The target is an AraC family ligand binding domain-containing protein from Bacillota, possibly just one domain of it.

Target sequence: MEDAYVLQLRNRNFSDFYLCFCGYAKCEPLHNFGPAVRPNYLIHLILEGKGKYIVDNNRYELEAGQGFLIEPEIQTFYEADKENPWTYLWIGFAGTRAKEYLEEIGLGNGRKTFCCSHLPELKLMLVNILKRNTYSLENEFLRQSFLYSLVP

Starting binder, a 68-residue minibinder: EDDGYKLEIPRYKKPIDEKQLKKAIKKIKKFFGIDDDDDDDDIEVEVEYDEDKKLYFNRVDFSGYLNQ

In silico complex, binder last:
Amino acid sequence: MEDAYVLQLRNRNFSDFYLCFCGYAKCEPLHNFGPAVRPNYLIHLILEGKGKYIVDNNRYELEAGQGFLIEPEIQTFYEADKENPWTYLWIGFAGTRAKEYLEEIGLGNGRKTFCCSHLPELKLMLVNILKRNTYSLENEFLRQSFLYSLVP
Amino acid sequence: EDDGYKLEIPRYKKPIDEKQLKKAIKKIKKFFGIDDDDDDDDIEVEVEYDEDKKLYFNRVDFSGYLNQ
Repeated sequence: MEDAYVLQLRNRNFSDFYLCFCGYAKCEPLHNFGPAVRPNYLIHLILEGKGKYIVDNNRYELEAGQGFLIEPEIQTFYEADKENPWTYLWIGFAGTRAKEYLEEIGLGNGRKTFCCSHLPELKLMLVNILKRNTYSLENEFLRQSFLYSLVP
Repeated sequence: EDDGYKLEIPRYKKPIDEKQLKKAIKKIKKFFGIDDDDDDDDIEVEVEYDEDKKLYFNRVDFSGYLNQ
């Protein structure tokens, strides 16, 4: 079937900036999500292929090496290309300081897409985080370390 | 069995047999960079049904692998 690897997290020791879920998927042609809203931030990072992202009545055509931001309570839609569907990873997060941290790296406030030059490194980090699928304080700190690696 | 953290991979519309499970385990090991020639299987894989999605998926336990 599909190579879809999804980590869902329930318990939190942090309130200011924390991982909610993350995953990796090789999408089928025209795989889509939305129009929908969600209660958390979500970043998609495109490893291969292409697709489209619609937010605030703007349409973005995106490909490997790019990413897009979904913000809480903002309606979005995204769809994998029919002929060259994207493979992406996603990182869902929340917290009272999440907006502030995104703004420090130039995301949000109208900027919904970006280029990512260290994407292979982030993929390796995500794969390691996906293996940490049980609760422990060590795993919580490792998840925080991964999340902070997105800010610089 | 702690429901706070789980990994759902891969997904199936029908229950899978032992041959499909062995193939899935090899695919999972390849994705996570776990050597196929390890004699000890340090990961455990169970098939679980998600009633909301109406799909079967592999629940993976890496604790044996990571504790080495």

The site combines the target's N-terminal strand (A4 to L9), a helical surface bearing V127, L130 and K131, and the loop from N133 to Y135. The binder's first strand pairs with the target's, with backbone hydrogen bonds from binder K6 and E8 to target Q8 and V6, and its first helix lies against the neighbouring surface. Every structure and binding outcome here is computed, and none is measured.

The starting design is the first lead. Each trial modifies the current lead, and substitutions always refer to the binder.

## Trial 1: P10N

For the P10N variant, predicted affinity falls relative to the current lead. Binder P10, in the loop after the first strand, only grazes target E2. Asparagine adds hydrogen-bonding groups and frees the backbone, but the variant has no reliable docked structure. So light an original contact does little to explain the loss.

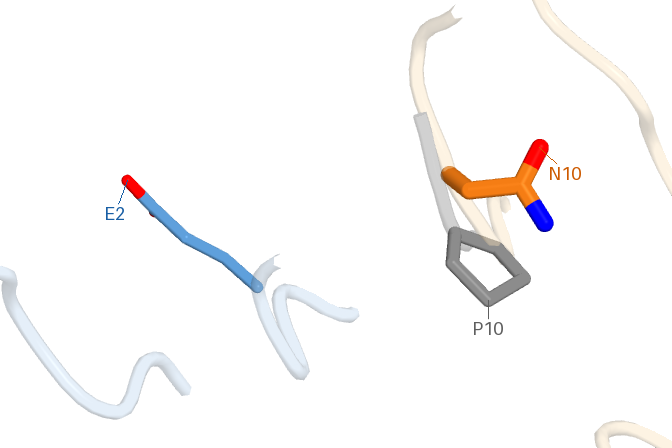
P10N near target E2, overlaid on the lead's pose, with the old side chain gray, the new one orange and target residues blue. The close-ups each come from a single predicted structure, whose polar contacts are dashed; only those that persist from model to model count as bonds in the text.

## Trial 2: P10D+F31Q+F62Y

If P10D+F31Q+F62Y is made, binding is predicted to be much poorer, and no dependable pose emerges. In the lead, binder F31 reaches from the first helix to target Y5, Y24, V127 and L130, loop residue F62 rests on target K131, and P10 brushes target E2. Putting polar glutamine on that hydrophobic patch is a plausible cause, but the three effects cannot be separated.

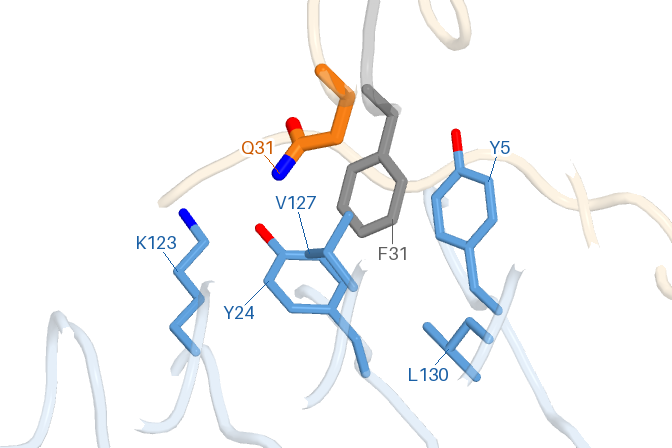
F31Q overlaid on the lead's pose, among target Y5, Y24, V127 and L130.

## Trial 3: F32Y

Computed binding strength for F32Y is far lower than for the current lead. Binder F32, on the first helix, sits against target Y5, V127, L130 and K131, whereas the tyrosine variant cannot be placed with confidence. The only addition is a hydroxyl, which suggests that this spot lacks either room or a hydrogen-bond partner for it.

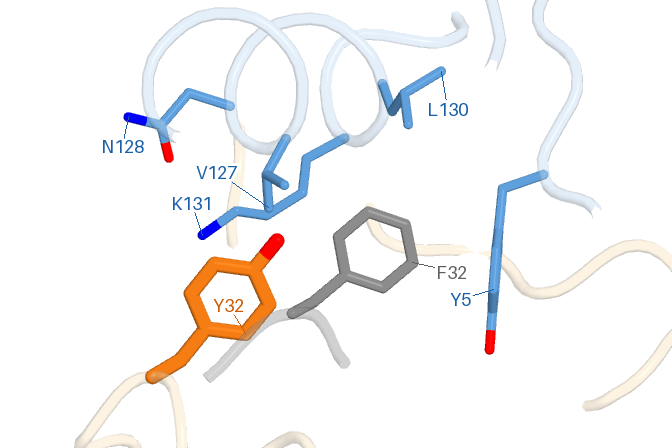
F32Y overlaid on the lead's pose, beside target Y5, V127, L130 and K131.

## Trial 4: L7R

Checked in silico, L7R looks like a large downgrade, with no trustworthy pose. Binder L7 projects from the paired strand toward target V6, L7, L130 and N133. Arginine probably fails because it brings a long, charged side chain into a mostly nonpolar space, where shedding water is costly.

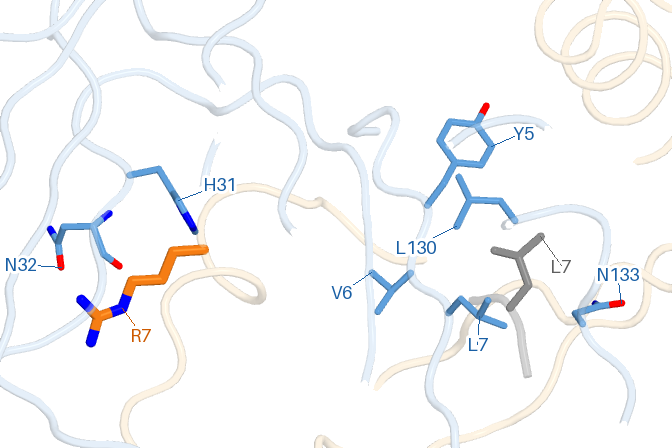
L7R overlaid on the lead's pose, near target V6, L7, L130 and N133.

## Trial 5: Y5N+P10N+R11F

The prediction for Y5N+P10N+R11F is a much tighter binder, and it becomes the current lead. All three positions lie in loops flanking the binder's first strand. Binder Y5 lay against target L9, N133, T134, Y135 and R143 and hydrogen-bonded to E140. The smaller N5 keeps the L9 contact and bonds to the backbone of target R10 and N133. Binder N10 forms a backbone-to-backbone bond with target A4, which proline, lacking an amide hydrogen, could not donate. Binder F11 skims target D3, where R11 skimmed M1 and V6.

Elsewhere, binder D3 now packs against target Y135 and bonds to its backbone, and binder I28 meets target Y5. Binder V60 and F62 lose their contacts with target N133 and K131. The gain may come from better anchoring at both ends of the strand, but no single substitution can take the credit. P10N alone was unfavorable, so context matters.

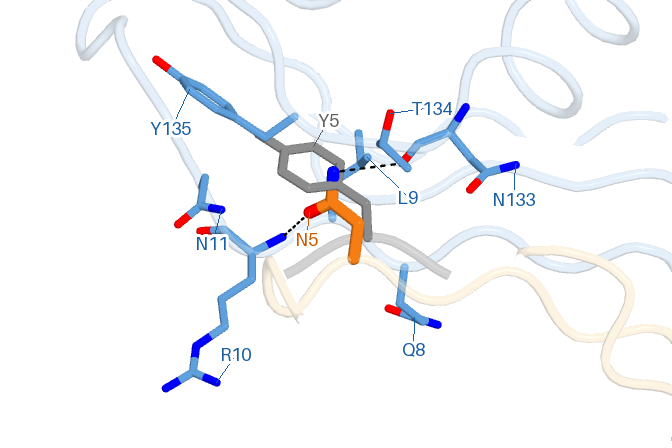
Y5N with target L9, R10, N133, T134 and Y135.

## Trial 6: D3N

Predicted affinity drops with D3N. Binder D3, in the N-terminal loop, has hydrogen bonds to target N11 and Y135 and packs against the latter. Asparagine loses these and only brushes target R10, although binder F11 settles against target D3. Since the two side chains are nearly the same shape, the carboxylate seems to matter.

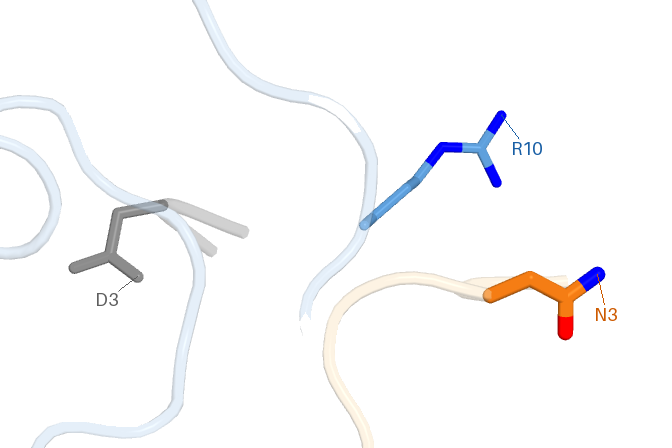
D3N near target R10, with the lead overlaid on the variant's pose.

## Trial 7: L7N+Y12F+K13E

With L7N+Y12F+K13E, binding is expected to be far poorer, and the complex has no reliable pose. In the lead, binder L7 packs against target L130 and N133, while loop residues Y12 and K13 only skim target M1 and E2, and E28, respectively. A polar residue at 7 is the likeliest culprit given L7R, though the charge reversal near target E28 could contribute.

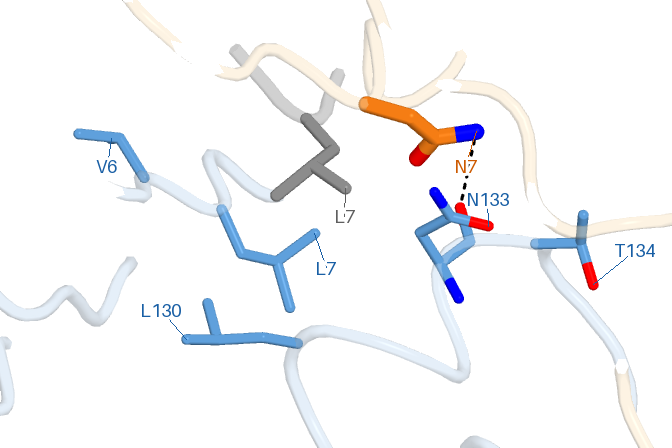
L7N among target V6, L7, L130, N133 and T134.

## Trial 8: S63D

Modelled binding for S63D is weaker than for the current lead. Neither serine nor aspartate at this position in the binder's second helix has a steady target contact. Binder D3, F62 and L66 gain contacts with target R12, K131 and R132, respectively, while binder I28 leaves target Y5. These shifts give no clear explanation.

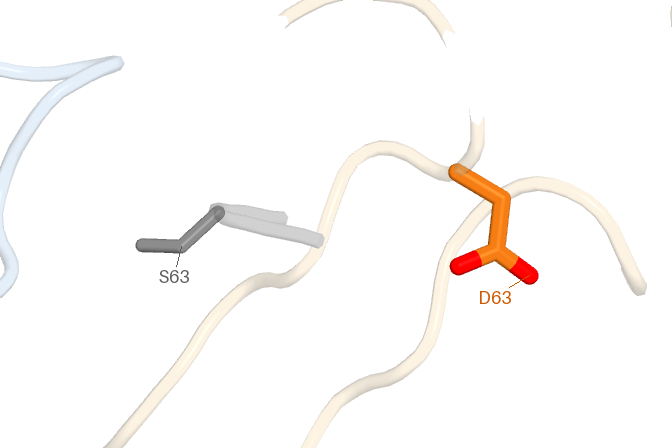
S63D, with the lead overlaid on the variant's pose and no target residue close enough to draw.

## Trial 9: L7A+F31T+F32L

In silico, L7A+F31T+F32L is a major step down, and its docking is uncertain. In the lead, all three binder residues touch target L130, and both phenylalanines also cover target Y5 and V127. Each replacement is smaller, so together they probably hollow out the hydrophobic centre of the interface. Their individual costs remain unknown.

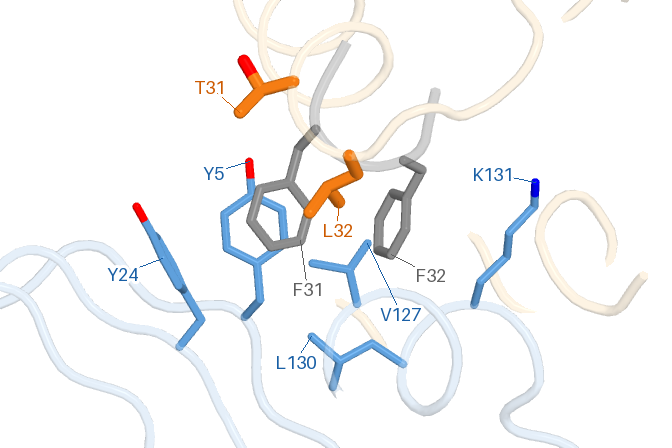
F31T and F32L overlaid on the lead's pose, facing target Y5, Y24, V127, L130 and K131.

## Trial 10: P15E

P15E is predicted to bind more loosely than the current lead. This binder loop position makes no lasting target contact before or after, so the contacts offer no explanation. Proline may help by restraining the loop.

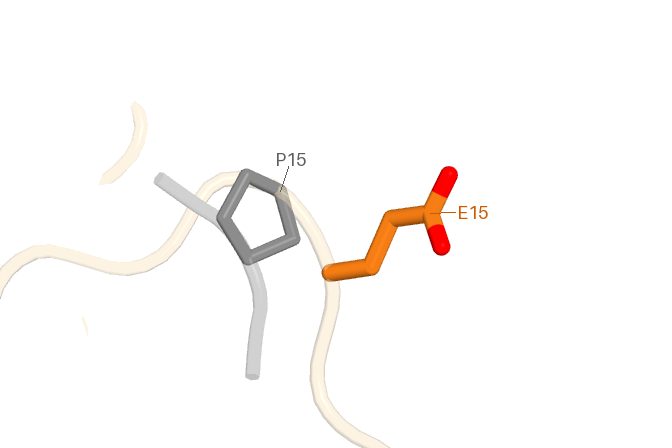
P15E, with no target residue close enough to draw.

## Trial 11: G4W

For G4W, computed affinity declines. Binder G4, in the N-terminal loop, lightly touches target Q8 and R10, and tryptophan adds only a glancing contact with Y135. Binder N67 gains packing on target T134, but binder D3 loses its bond to the target Y135 backbone. The bulky ring may disturb the loop while burying little of itself.

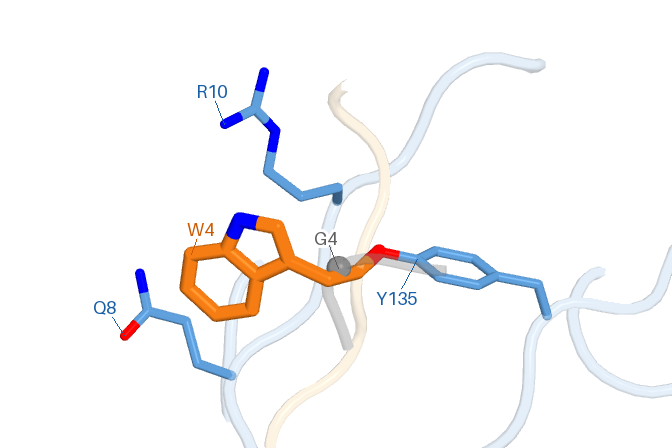
G4W beside target Q8, R10 and Y135.

## Trial 12: K13R+S63Y+L66E

Making K13R+S63Y+L66E is predicted to leave binding much poorer, with no convincing pose. In the lead, binder K13 grazes target E28, S63 has no stable contact, and L66, on the second helix, lies against target K131. Glutamate might seem a good partner for lysine, but leucine can pack along its hydrocarbon stem. Losing that packing is one possible cause, which this trial does not isolate.

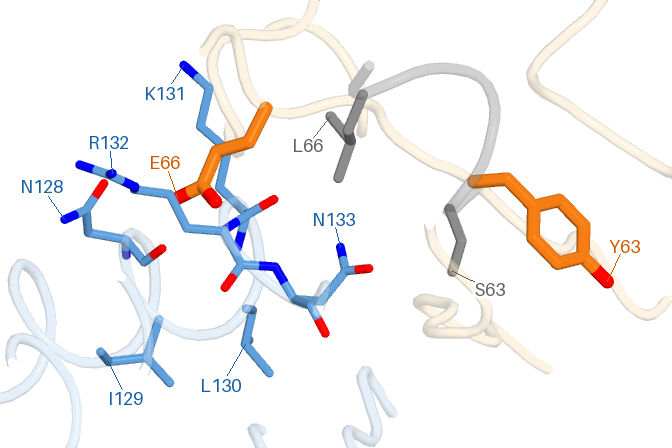
L66E and S63Y overlaid on the lead's pose, near target N128 to N133.

## Trial 13: I28F

Predicted binding strength for I28F is far below that of the current lead. Both residues pack against target Y5 from the binder's first helix, but with phenylalanine at 28, binder F31 loses contact with target L130. The larger ring probably crowds an already well-filled cluster.

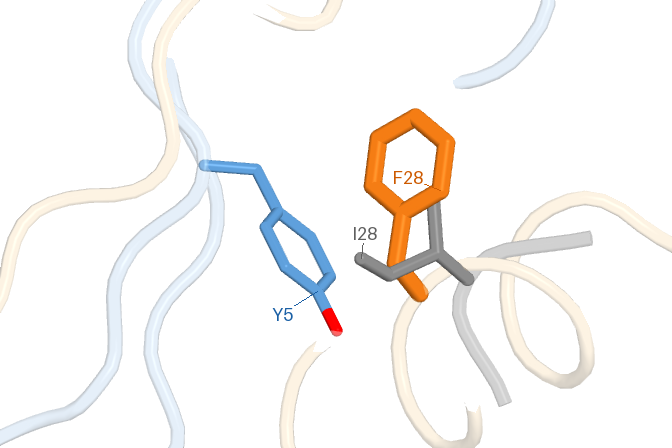
I28F against target Y5.

## Trial 14: D3L

Checked computationally, D3L looks like a downgrade. Binder D3's contacts with target N11 and Y135 give way to a hydrogen bond from the leucine backbone to target R12. Both asparagine and leucine lose Y135, which supports the inference that this loop position needs aspartate's particular polar chemistry.

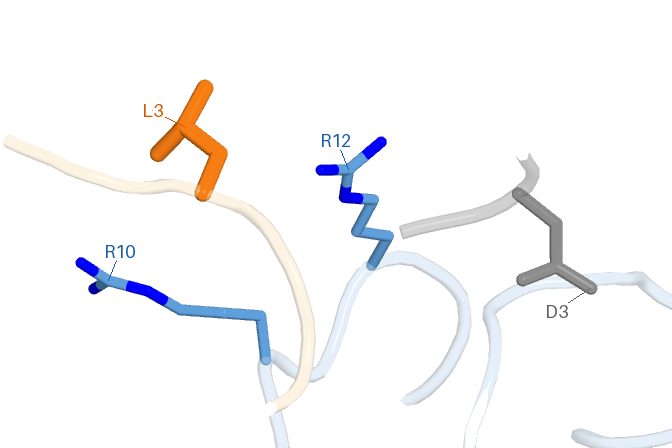
D3L near target R10 and R12, with the lead overlaid on the variant's pose.

## Trial 15: L7Y

The predicted outcome for L7Y is a far looser binder. Tyrosine keeps the contacts with target L130 and N133, reaches target V6 and L7, and bonds to the L130 backbone. Binder D3 also gains a bond to target R12 and binder F11 packs on target A4 and V6, while binder I28 leaves target Y5.

More contacts need not mean a better fit, and these do not explain the loss. Taken with the arginine, asparagine and alanine variants, the result suggests that position 7 suits a medium-sized, wholly nonpolar side chain.

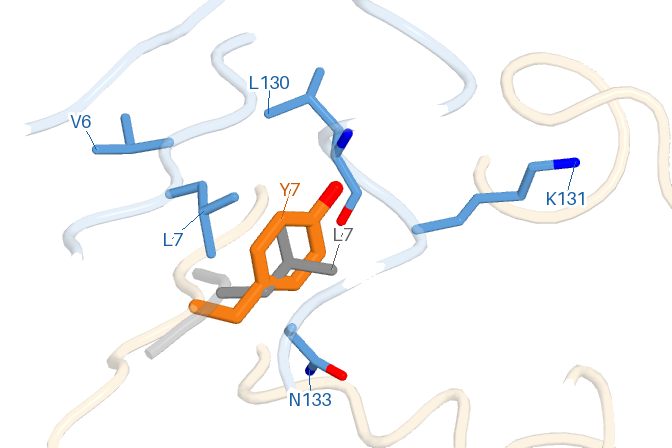
L7Y among target V6, L7, L130, K131 and N133.

## Trial 16: E8R

With E8R, modelled affinity falls relative to the current lead. The backbone bond between this binder strand position and target V6 survives, so the contacts do not account for the decline. Reversing the charge may matter even when strand pairing is intact.

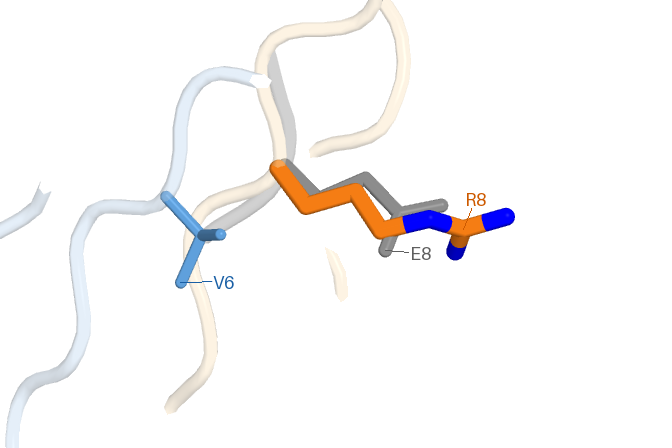
E8R beside target V6.

## Trial 17: N58P

If N58P is made, predicted binding is poorer. Position 58, in the binder's third strand, has no steady target contact with either residue. Binder F32 and F62 gain contacts with target K131 and binder F11 with target D3, while binder I28 loses target Y5. Proline generally disrupts sheet hydrogen bonding, so the cost may lie in the binder's own fold.

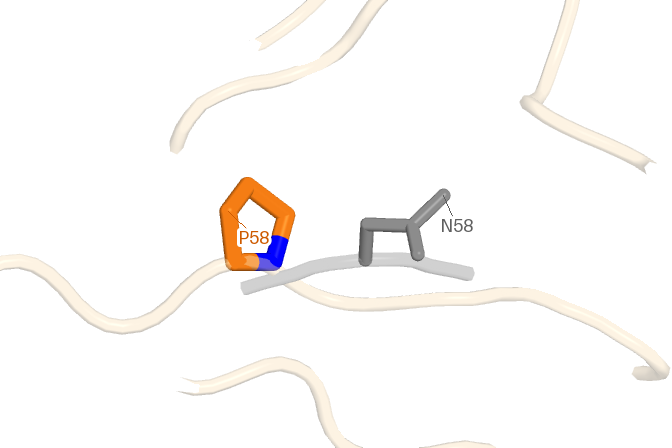
N58P, with the lead overlaid on the variant's pose and no target residue close enough to draw.

## Trial 18: N58L

Computed binding strength for N58L is higher than for the current lead, and the substitution is carried forward. Leucine makes no steady target contact either. However, binder N10 now packs against target E2 and adds hydrogen bonds to the backbone of target D3 and A4, while binder I28 again leaves target Y5. Leucine suits a strand better than asparagine or proline, so it may steady the fold and help the interface indirectly.

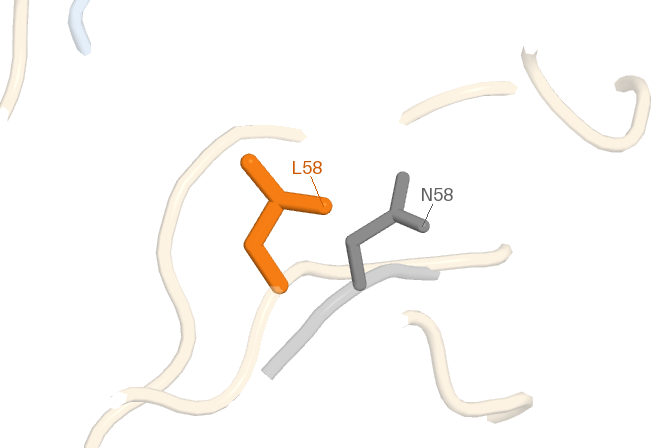
N58L, with the lead overlaid on the variant's pose and no target residue near enough to show.

## Trial 19: I9V

In silico, I9V looks like a step down. Both side chains pack against target Y5 from the binder's first strand. Valine is one carbon smaller and probably covers the ring less well. New contacts from binder V60 to target N133 and from binder Y65 to target R132 do not appear to compensate.

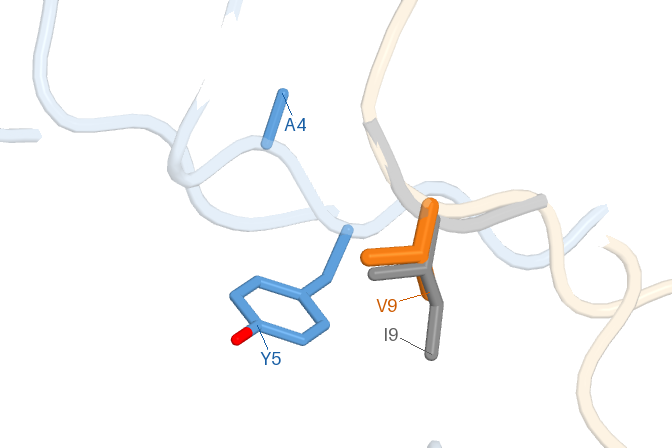
I9V beside target A4 and Y5.

## The resulting design

The best design is the lead from trial 18, carrying Y5N+P10N+R11F+N58L. It is predicted to bind far better than the starting design, and its modelled interface is confident.

Final sequence: EDDGNKLEINFYKKPIDEKQLKKAIKKIKKFFGIDDDDDDDDIEVEVEYDEDKKLYFLRVDFSGYLNQ

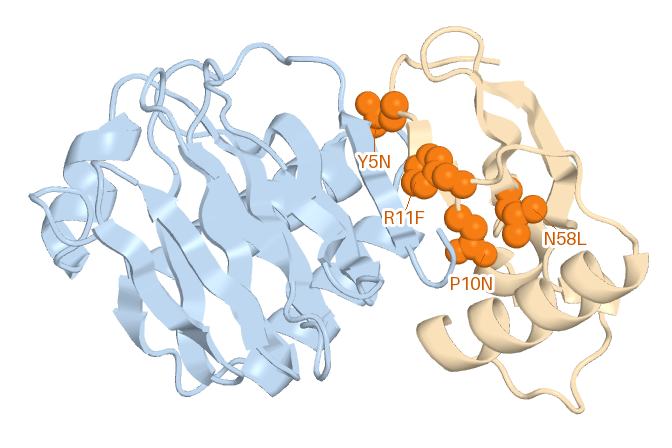
The whole final complex, with the target pale blue, the binder pale orange and the side chains that differ from the start shown as orange spheres.

## What this target wants

The predictions favor a paired strand beside a closely fitted hydrophobic cluster. Binder K6 and E8 pair through their backbones with target Q8 and V6. Leucine at binder position 7 meets target L7 and L130, isoleucine at 9 covers target Y5, and phenylalanines at 31 and 32 span target Y5, V127 and L130. At the edges, binder K27 forms salt bridges with target E2 and D3, and binder F62 rests on target K131.

Around the strand, the predictions favor small polar residues that bond to the target's backbone: aspartate at binder position 3 for target Y135, asparagine at 5 for target R10 and N133, and asparagine at 10 for target D3 and A4. Binder F11 adds packing on target A4 and V6. The residues at 5, 10 and 11 are supported only as a set. Away from the interface, leucine at 58 is preferred, as are the original proline at 15 and serine at 63.

The predictions disfavor charge or hydroxyl groups in the hydrophobic cluster, extra bulk at binder positions 4, 7 and 28, a smaller residue at 9, arginine at 8 and proline at 58. Above all, they favor keeping the cluster's fit intact over gaining contacts elsewhere.